# Side-chain choices for a minibinder against a Rotaria protein-tyrosine-phosphatase

This site on a protein-tyrosine-phosphatase from Rotaria posed a problem of mixed chemistry. Its helices presented leucine, isoleucine and phenylalanine side chains alongside histidines, glutamines and basic residues. A binder had to cover the nonpolar surface without leaving polar groups cut off from both water and hydrogen-bond partners.

Target sequence, possibly a single domain of the protein: MITDSKSFTASVAPSANILPILVDYNISQITPYLYVTAEDTVREFSKVFSYGIGCVINVAQELPQIMFPPQTGIESFKYPIIDTPMFPVSHYFDIVADRIAVNTASNRRTLLYCRQGRSRSITFTLAYLIKHHHLPLPTAYSLVKSRRQIAQPNVGFWSQLRFYEVTQQKMIASINGYPHHPVTYGAQVFNKISNGLDSIIAQLPIVNTFTHMRGSISENTKIEPYHYGRKRRQSVYSHPDDIGHRANILQRLNFLK

Starting design, a helical minibinder of 63 residues: MESLDDVFEKVVKDPELKSLLMEAIMSGSDDDWDALEKKFNEKFPESAIQFSYLKNLLKIIVQ

In silico complex, binder last:
């Protein structure tokens, strides 16, 4: 249905006394199976369907649980998190992170949301990356920040995530790399790695099935779609995965931008 | 403490490690990522923990 186009967007003129409220209505992909957005976007069911979402998780106390028609098979969960530094959000870290992991193992996409997709949903995204992808908190935040620029857990949630990092990964706390402000921490390191990775991917052999096929068209070899992880066959020409492999990697890297 | 971009530079500057990284990216195979990690840890045992973090990050990025 039609989203209220007047909520949060450009409604506050910048001034010395008023900071604008930034709302990002995009569905941000964090991992292949984990997505984050604001509540208003989840109410656009056609958009949720177009992302192939199989599970929605509401982590905001003040927001009603959104139910989808049963025939869609979309599960809906709610955890009543209050976005204040003193709220014990860490009590929910395992149950939410494990739900995301179960969905991922079943090839089901999870859409995690709160009111703005800025603090509460980001906090659980980070908890998931810490627990199930074994990323240090600064690394996880840099990844999330690169894919959703407004990402900014409140300071109390950040403190609880740091404790989670230590207990879940059994590592010595990153005391010397202590983030002063989450907005800037780790972004420079992530950008350097991402740029270097772009250079490496550009050096990868381009398996050009079209070029190979044109050079071999006079042969009896048929062109088939190439699928990584399968025994290679002489192929019948269609949309060959060989040509798209490097482009898929570059597309994934471009998505980080 | 050593930053992940410094660890990444160690991989890129070593031709053997760079080749193993390229193989892991192309295949997406956990075996190839493990082979890269084993070789890295032989050459830079002091950075093994940081490399584990880098590997996990790179695996997300290239999937």
């Amino acid at each position: 249905m039609i989203t209220d186009s007047k909520s949060f967007t450009a409604s506050v003129a910048p001034s010395a006394n008023i900071l604008p409220i930034l709302v990002d209505y995009n569905i941000s992909q964090i991992t292949p199976y984990l997505y984050v957005t604001a509540e208003d976007t989840v109410r656009e069911f056609s958009k949720v369907f177009s992302y192939g979402i199989g599970c929605v998780i509401n982590v905001a106390q003040e927001l009603p649980q959104i139910m989808f028609p049963p025939q869609t098979g979309i599960e809906s969960f709610k955890y009543p998190i209050i976005d204040t530094p003193m709220f014990p959000v860490s009590h929910y870290f395992d149950i939410v992170a494990d739900r995301i992991a179960v969905n991922t193992a079943s090839n089901r996409r999870t859409l995690l949301y709160c009111r703005q997709g800025r603090s509460r949903s980001i906090t659980f995204t980070l908890a998931y990356l810490i627990k199930h992808h074994h990323l240090p908190l600064p690394t996880a935040y840099s990844l999330v920040k690169s894919r959703r620029q407004i990402a900014q857990p409140n300071v109390g949630f950040w403190s609880q995530l740091r404790f989670y990092e230590v207990t879940q990964q059994k590592m010595i706390a990153s005391i010397n790399g202590y983030p002063h402000h989450p907005v800037t921490y780790g972004a420079q390191v992530f950008n350097k790695i991402s740029n270097g990775l772009d250079s490496i991917i550009a050096q990868l052999p381009i398996v050009n099935t079209f070029t190979h096929m044109r050079g071999s068209i006079s042969e009896n070899t048929k062109i088939e779609p190439y699928h990584y992880g399968r025994k290679r066959r002489q192929s019948v020409y269609s949309h060959p995965d060989d040509i798209g492999h490097r482009a898929n990697i570059l597309q994934r890297l471009n998505f980080l931008k | 403490m050593e930053s992940l971009d410094d660890v990444f530079e160690k991989v890129v500057k070593d031709p053997e490690l760079k080749s193993l990284l390229m193989e892991a990216i192309m295949s997406g195979s956990d075996d190839d990522w493990d082979a890269l990690e084993k070789k890295f840890n032989e050459k830079f045992p002091e950075s093994a923990i940081q490399f584990s973090y880098l590997k996990n990050l790179l695996k997300i990025i290239v999937q």

Every structure and outcome described here came from a computational model of the interface, and none was measured at the bench. Each candidate was made from the best design so far, called the parent, and was compared with it.

## The nonpolar face and its rim

The first candidate had tyrosine in place of Phe8 in helix 1, leucine in place of Ile25 in helix 2, and asparagine in place of Ile61 in helix 4. It was predicted to bind far worse, and the starting design remained the parent. Phe8 had rested on the target's Ile193, Gly196 and Leu197, and Ile61 on its Phe190 and Leu197, while Ile25 only grazed the surface. The model could not place the candidate reliably. Adding polar groups to a nonpolar patch was a plausible cause, although the three substitutions could not be separated.

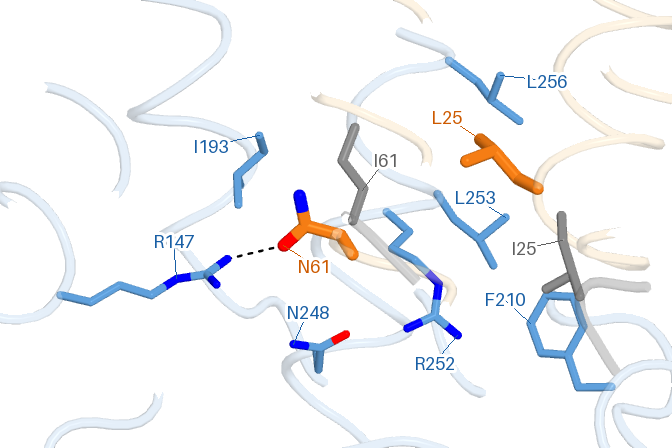
Asparagine in place of Ile61 and leucine in place of Ile25, with old side chains gray, new ones orange, and target residues including Arg147, Ile193 and Leu253 blue. The close-ups each come from a single predicted structure, whose polar contacts are dashed; the discussion ignores those that don't recur across predictions.

Glutamine in place of Tyr53, in helix 4, made the design far more likely to bind, by the model. Tyrosine had lain against the target's Pro136 and Met171. Glutamine kept the proline contact and formed hydrogen bonds to the target's Gln169 and the backbone of its His134. This loop-lined rim apparently suited a flexible amide better than a bulky ring. Elsewhere, binder residues Leu4, Asp5 and Asn56 gained packing against the target's Pro136, Ile193 and His133 respectively, while Ile60 lost touch with the target's Leu135. This candidate became the parent.

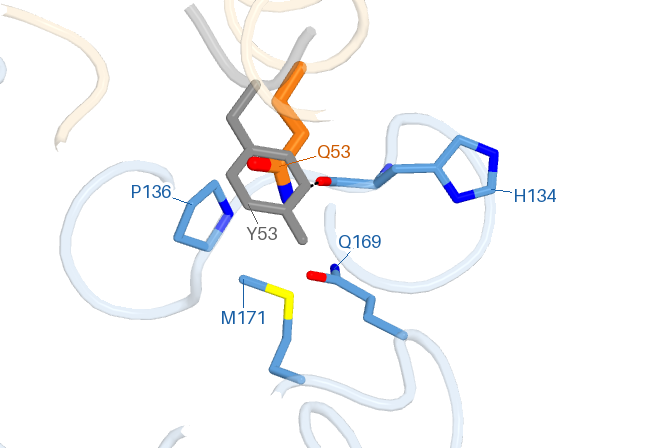
Glutamine in place of Tyr53, beside target residues His134, Pro136, Gln169 and Met171.

## The contact face of helix 4

Lysine in place of Leu54 had a strongly negative predicted effect and was not kept. Leucine had sat against the target's Ile193, and with lysine no dependable bound arrangement emerged. The likely cost was drawing a charged amine out of water toward a hydrocarbon side chain that offered it no partner.

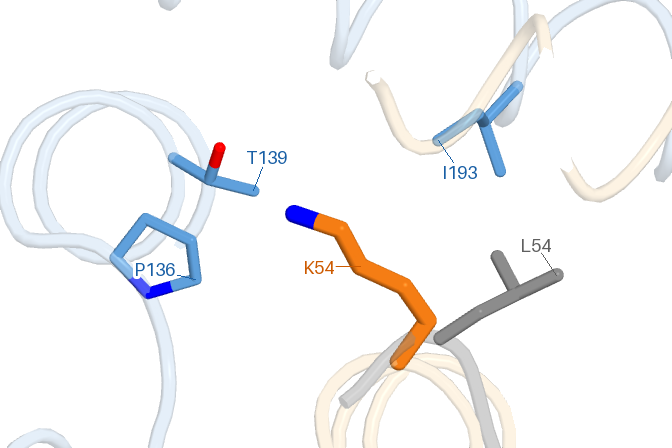
Lysine in place of Leu54, overlaid on the parent's pose, with target residues Pro136, Thr139 and Ile193.

With threonine in place of Leu57, the design was predicted to bind much worse, so the parent stood. Leu57 had joined two stretches of the target, touching Leu135, Thr139 and Leu143 in one and Phe190 and Ile193 in the other. The model was unsure where the candidate would sit. Threonine, being shorter and carrying a hydroxyl, probably left this mostly nonpolar pocket underfilled.

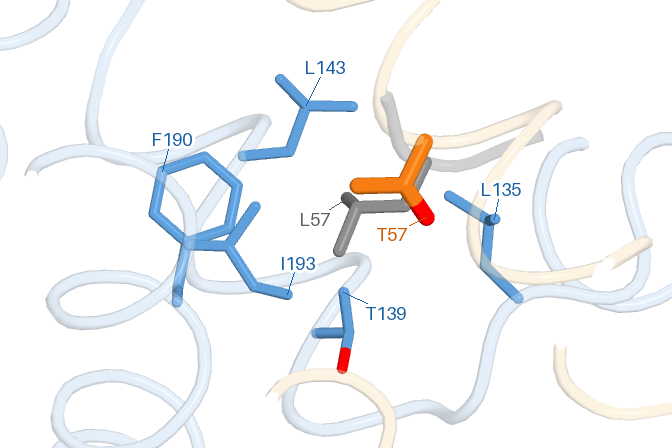
Threonine in place of Leu57, among target residues Leu135, Thr139, Leu143, Phe190 and Ile193.

Methionine in place of Ile60 left the design less likely to bind, by the model, and isoleucine stayed. Both residues touched the target's His133 and Leu143 and made a backbone hydrogen bond to its Arg147. Methionine gave up the target's Thr31 and reached its Leu129 and Leu135 instead. These contacts did not clearly explain the decline, though holding a more flexible chain in position may have contributed.

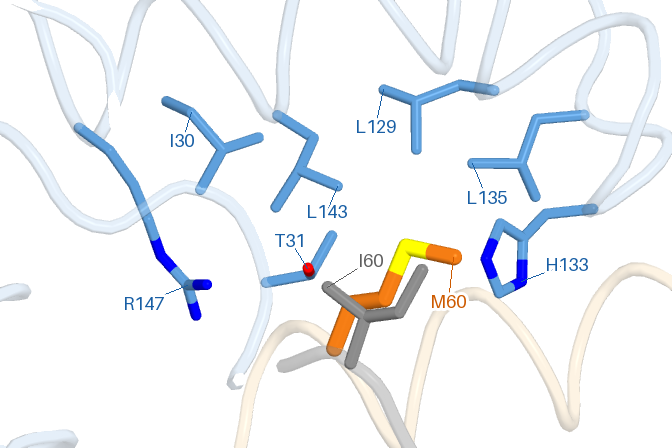
Methionine in place of Ile60, with target residues including Thr31, Leu129, His133, Leu135 and Leu143.

## Where helices 1 and 4 meet the target

The next candidate combined tryptophan in place of Phe8, glutamine in place of Asn56 and phenylalanine in place of Ile61. The predicted effect was large and negative, and none was retained. Tryptophan kept the contacts of Phe8 and added the target's Ile200. Gln56 still hydrogen-bonded to the target's His133, but no longer to its backbone. Phe61 added the target's Ser194, while losing backbone hydrogen bonds to its Arg147 and Asn248.

The salt bridge to the target's Lys192 also passed from the binder's Asp5 to Glu9, and Leu57 came away from the target's Leu143. The larger rings may have disturbed the surrounding fit, but no single substitution could be blamed.

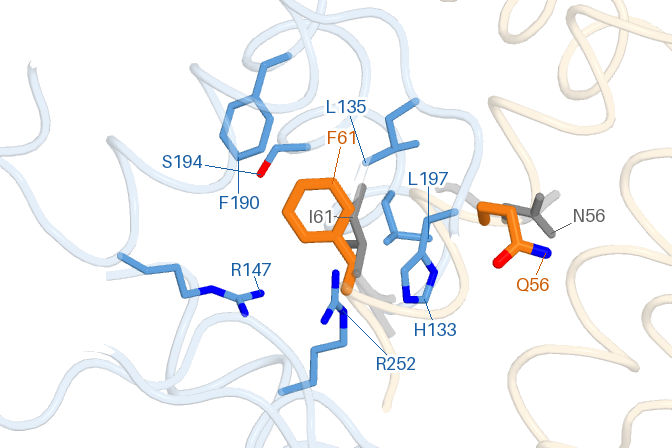
Phenylalanine in place of Ile61 and glutamine in place of Asn56, with target residues including His133, Arg147, Phe190, Ser194 and Leu197.

A candidate with only leucine in place of Phe8 was predicted to bind far worse and was set aside. Leucine still met the target's Ile193 and Gly196 but fell short of Leu197. The binder shifted, separating Asp5 from the target's Ile193 and Leu57 from its Leu143. Nonpolar character alone seemed insufficient here: the broad, flat ring probably helped seat the whole binder.

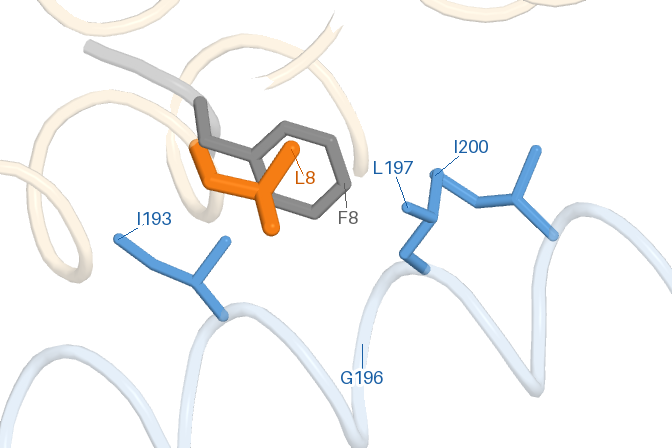
Leucine in place of Phe8, beside target residues Ile193, Gly196, Leu197 and Ile200.

Serine in place of Leu4, aspartate in place of Phe8 and isoleucine in place of Leu57 together made binding much less likely, by the model, and the parent was unchanged. Leu4 had covered the target's Pro136, while Phe8 and Leu57 both touched its Ile193. No trustworthy complex was predicted for the candidate. A carboxylate on the nonpolar patch beneath Phe8 was a reasonable suspect, although serine's small size and isoleucine's different branching could also have mattered.

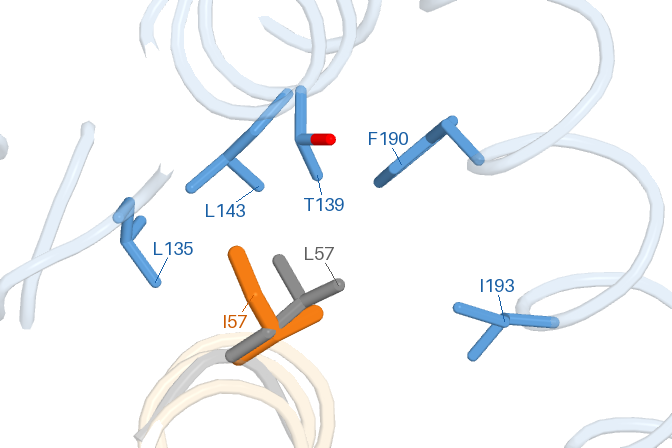
Isoleucine in place of Leu57, overlaid on the parent's pose, with target residues Leu135, Thr139, Leu143, Phe190 and Ile193.

Another candidate carried valine in place of Leu4, tyrosine in place of Asp5 and tryptophan in place of Ile60. It was predicted to bind far worse and was dropped. In the parent, Asp5 had formed a salt bridge with the target's Lys192 and touched its Val189 and Ile193. Tyrosine could not supply that charge, valine had less reach toward the target's Pro136, and tryptophan may have been too large for the space beside its His133 and Leu143. These remained conjectures, because the candidate's placement was uncertain.

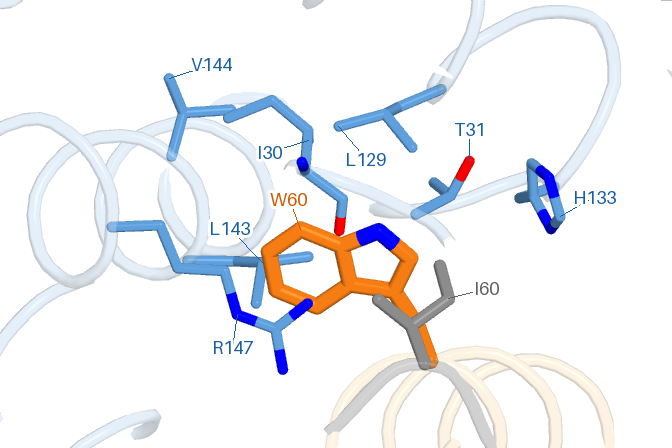
Tryptophan in place of Ile60, overlaid on the parent's pose, with target residues including Thr31, His133, Leu143 and Arg147.

## Helix 2, helix 4 and the interface margins

For serine in place of Lys18, valine in place of Leu58 and arginine in place of Ile60, the predicted effect was strongly negative, and the parent stood. Lys18, in helix 2, had lain along the target's Ile200 and hydrogen-bonded to its Gln203, while Leu58 touched the target's Leu197. The model found no convincing way to dock the candidate. Shortening those side chains and putting a long, charged one beside the target's Leu143 and Arg147 could each have contributed.

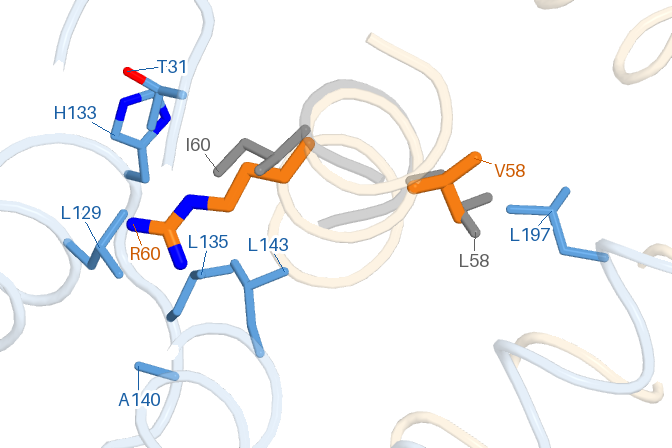
Arginine in place of Ile60 and valine in place of Leu58, overlaid on the parent's pose, with target residues including Thr31, His133, Leu143 and Leu197.

With methionine in place of Phe51, in helix 4, the design was predicted to bind better and became the parent. Neither side chain made lasting contact with the target, so the contacts did not explain the gain. An effect on the binder's own packing was one possibility.

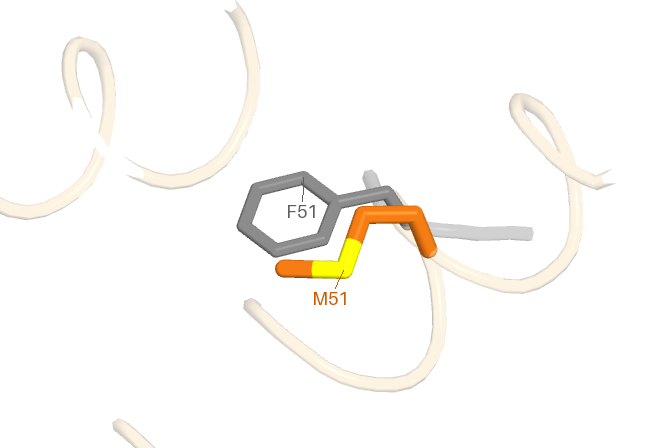
Methionine in place of Phe51, with no target residue close enough to be drawn.

Tyrosine in place of Leu54 made the design far less likely to bind, by the model, and leucine stayed. Tyrosine still touched the target's Ile193, but the binder's Asp5 and Phe8 both lost that residue. A new backbone hydrogen bond from Gln63 to the target's Arg252 did not compensate. The ring may have crowded helix 1 away from a shared contact. Together with the lysine result, this suggested that position 54 needed a compact, nonpolar side chain.

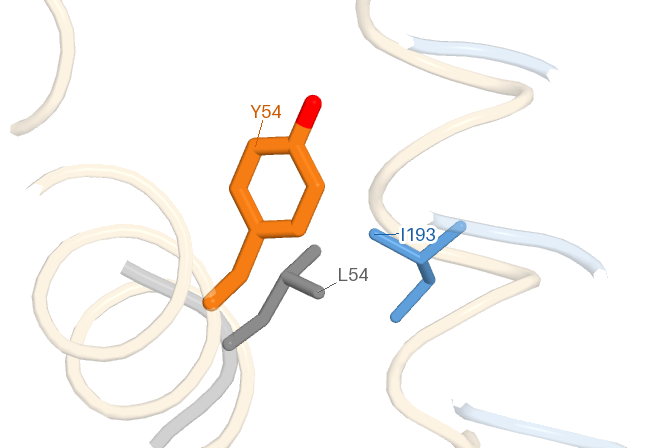
Tyrosine in place of Leu54, beside the target's Ile193.

Threonine in place of Met1, tyrosine in place of Ser3 and tyrosine in place of Lys18 gave a candidate predicted to bind much worse, and it was not carried forward. In the binder's opening loop, position 1 still had no stable contact, while Tyr3 settled on the target's Tyr185, which serine had only brushed. Tyr18 preserved lysine's contacts with the target's Ile200 and Gln203.

The binder moved, however. Ile25 gained the target's Leu197 as Phe8 lost it, and both Val12 and Leu21 left the target's Ile200. That displacement probably outweighed the new contacts, though which substitution caused it was unclear.

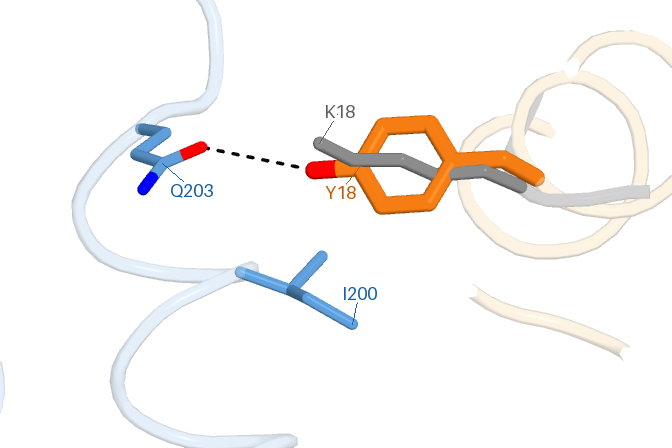
Tyrosine in place of Lys18, beside target residues Ile200 and Gln203.

## Around the binder's C-terminus

A candidate with methionine in place of Ser52, methionine in place of Ile61 and threonine in place of Val62 was more likely to bind, by the model, and became the parent. Met52 reached the target's His134, where serine had made no consistent contact. Met61 kept the target's Phe190 and Leu197 and added its Ser194, though the backbone hydrogen bond to its Arg147 disappeared. Thr62 touched the target's Leu197 as valine had, and Asp5 lost the target's Ile193. Longer, adaptable side chains may have improved the fit, but the gain belonged to the three substitutions jointly.

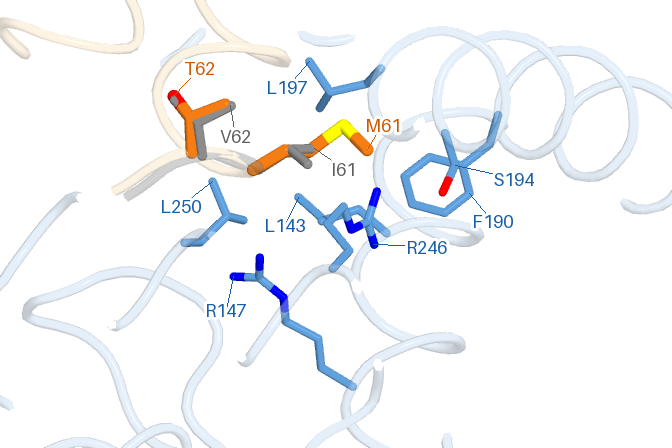
Methionine in place of Ile61 and threonine in place of Val62, with target residues including Arg147, Phe190, Ser194 and Leu197.

Arginine in place of Gln63 left predicted binding about the same, so glutamine stayed. Both residues rested on the target's Pro32 from the tip of the binder chain. The added charge found no partner and presumably remained in water.

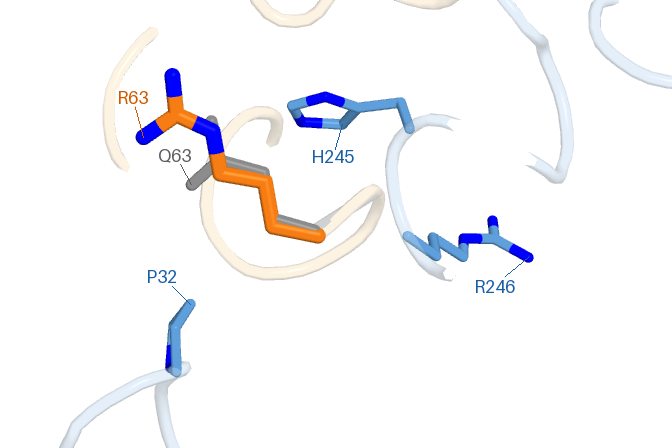
Arginine in place of Gln63, with the parent overlaid on the candidate's pose, near target residues Pro32, His245 and Arg246.

Leucine in place of Phe8, glycine in place of Val12 and leucine in place of Gln63 had a large negative predicted effect, and the parent was retained. Leu8 touched the target's Ile193 and Gly196, just as Phe8 did in this parent. Gly12 lost valine's contact with the target's Ile200, and Asp5 lost its contact with the target's Val189. Leu63 kept the target's Pro32 and added its Thr31 and Arg147. The damage plausibly lay in helix 1, since leucine at position 8 had already been unfavorable alone and glycine tends to destabilize helices.

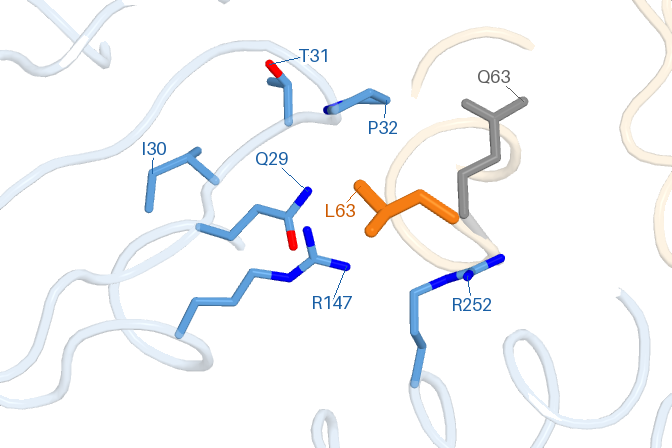
Leucine in place of Gln63, with the parent overlaid on the candidate's pose, near target residues including Thr31, Pro32 and Arg147.

## The interface as a whole

The best design overall was: MESLDDVFEKVVKDPELKSLLMEAIMSGSDDDWDALEKKFNEKFPESAIQMMQLKNLLKIMTQ

It carried methionine in place of Phe51, Ser52 and Ile61, glutamine in place of Tyr53, and threonine in place of Val62, all in helix 4. It was predicted to bind far better than the starting design, and its interface was modelled with confidence.

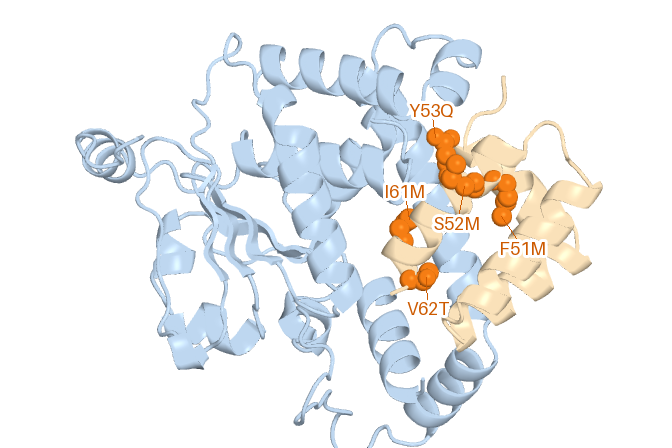
The whole final complex, with the target pale blue, the binder pale orange, and side chains that differ from the start shown as orange spheres.

The predictions favored a closely fitted nonpolar core over the target's Phe190, Ile193 and Leu197. Single substitutions supported phenylalanine at binder position 8, leucine at 54 and 57 and, less strongly, isoleucine at 60. At the rim, the clearest preference was for glutamine at 53, whose amide could hydrogen-bond to the backbone of the target's His134. Methionine at 51 was favored without a direct contact, and Met52, Met61 and Thr62 were favored as a group.

The best design also kept Asp5 paired with the target's Lys192, Asn56 bonded to the backbone of its His133, and Val12 and Lys18 against its Ile200, although none of these was tested alone. The predictions argued against putting charged or small polar side chains in the core, shrinking Phe8, or enlarging Leu54 to tyrosine. They gave little reason to pursue extra contacts at the expense of the existing fit of helices 1 and 4.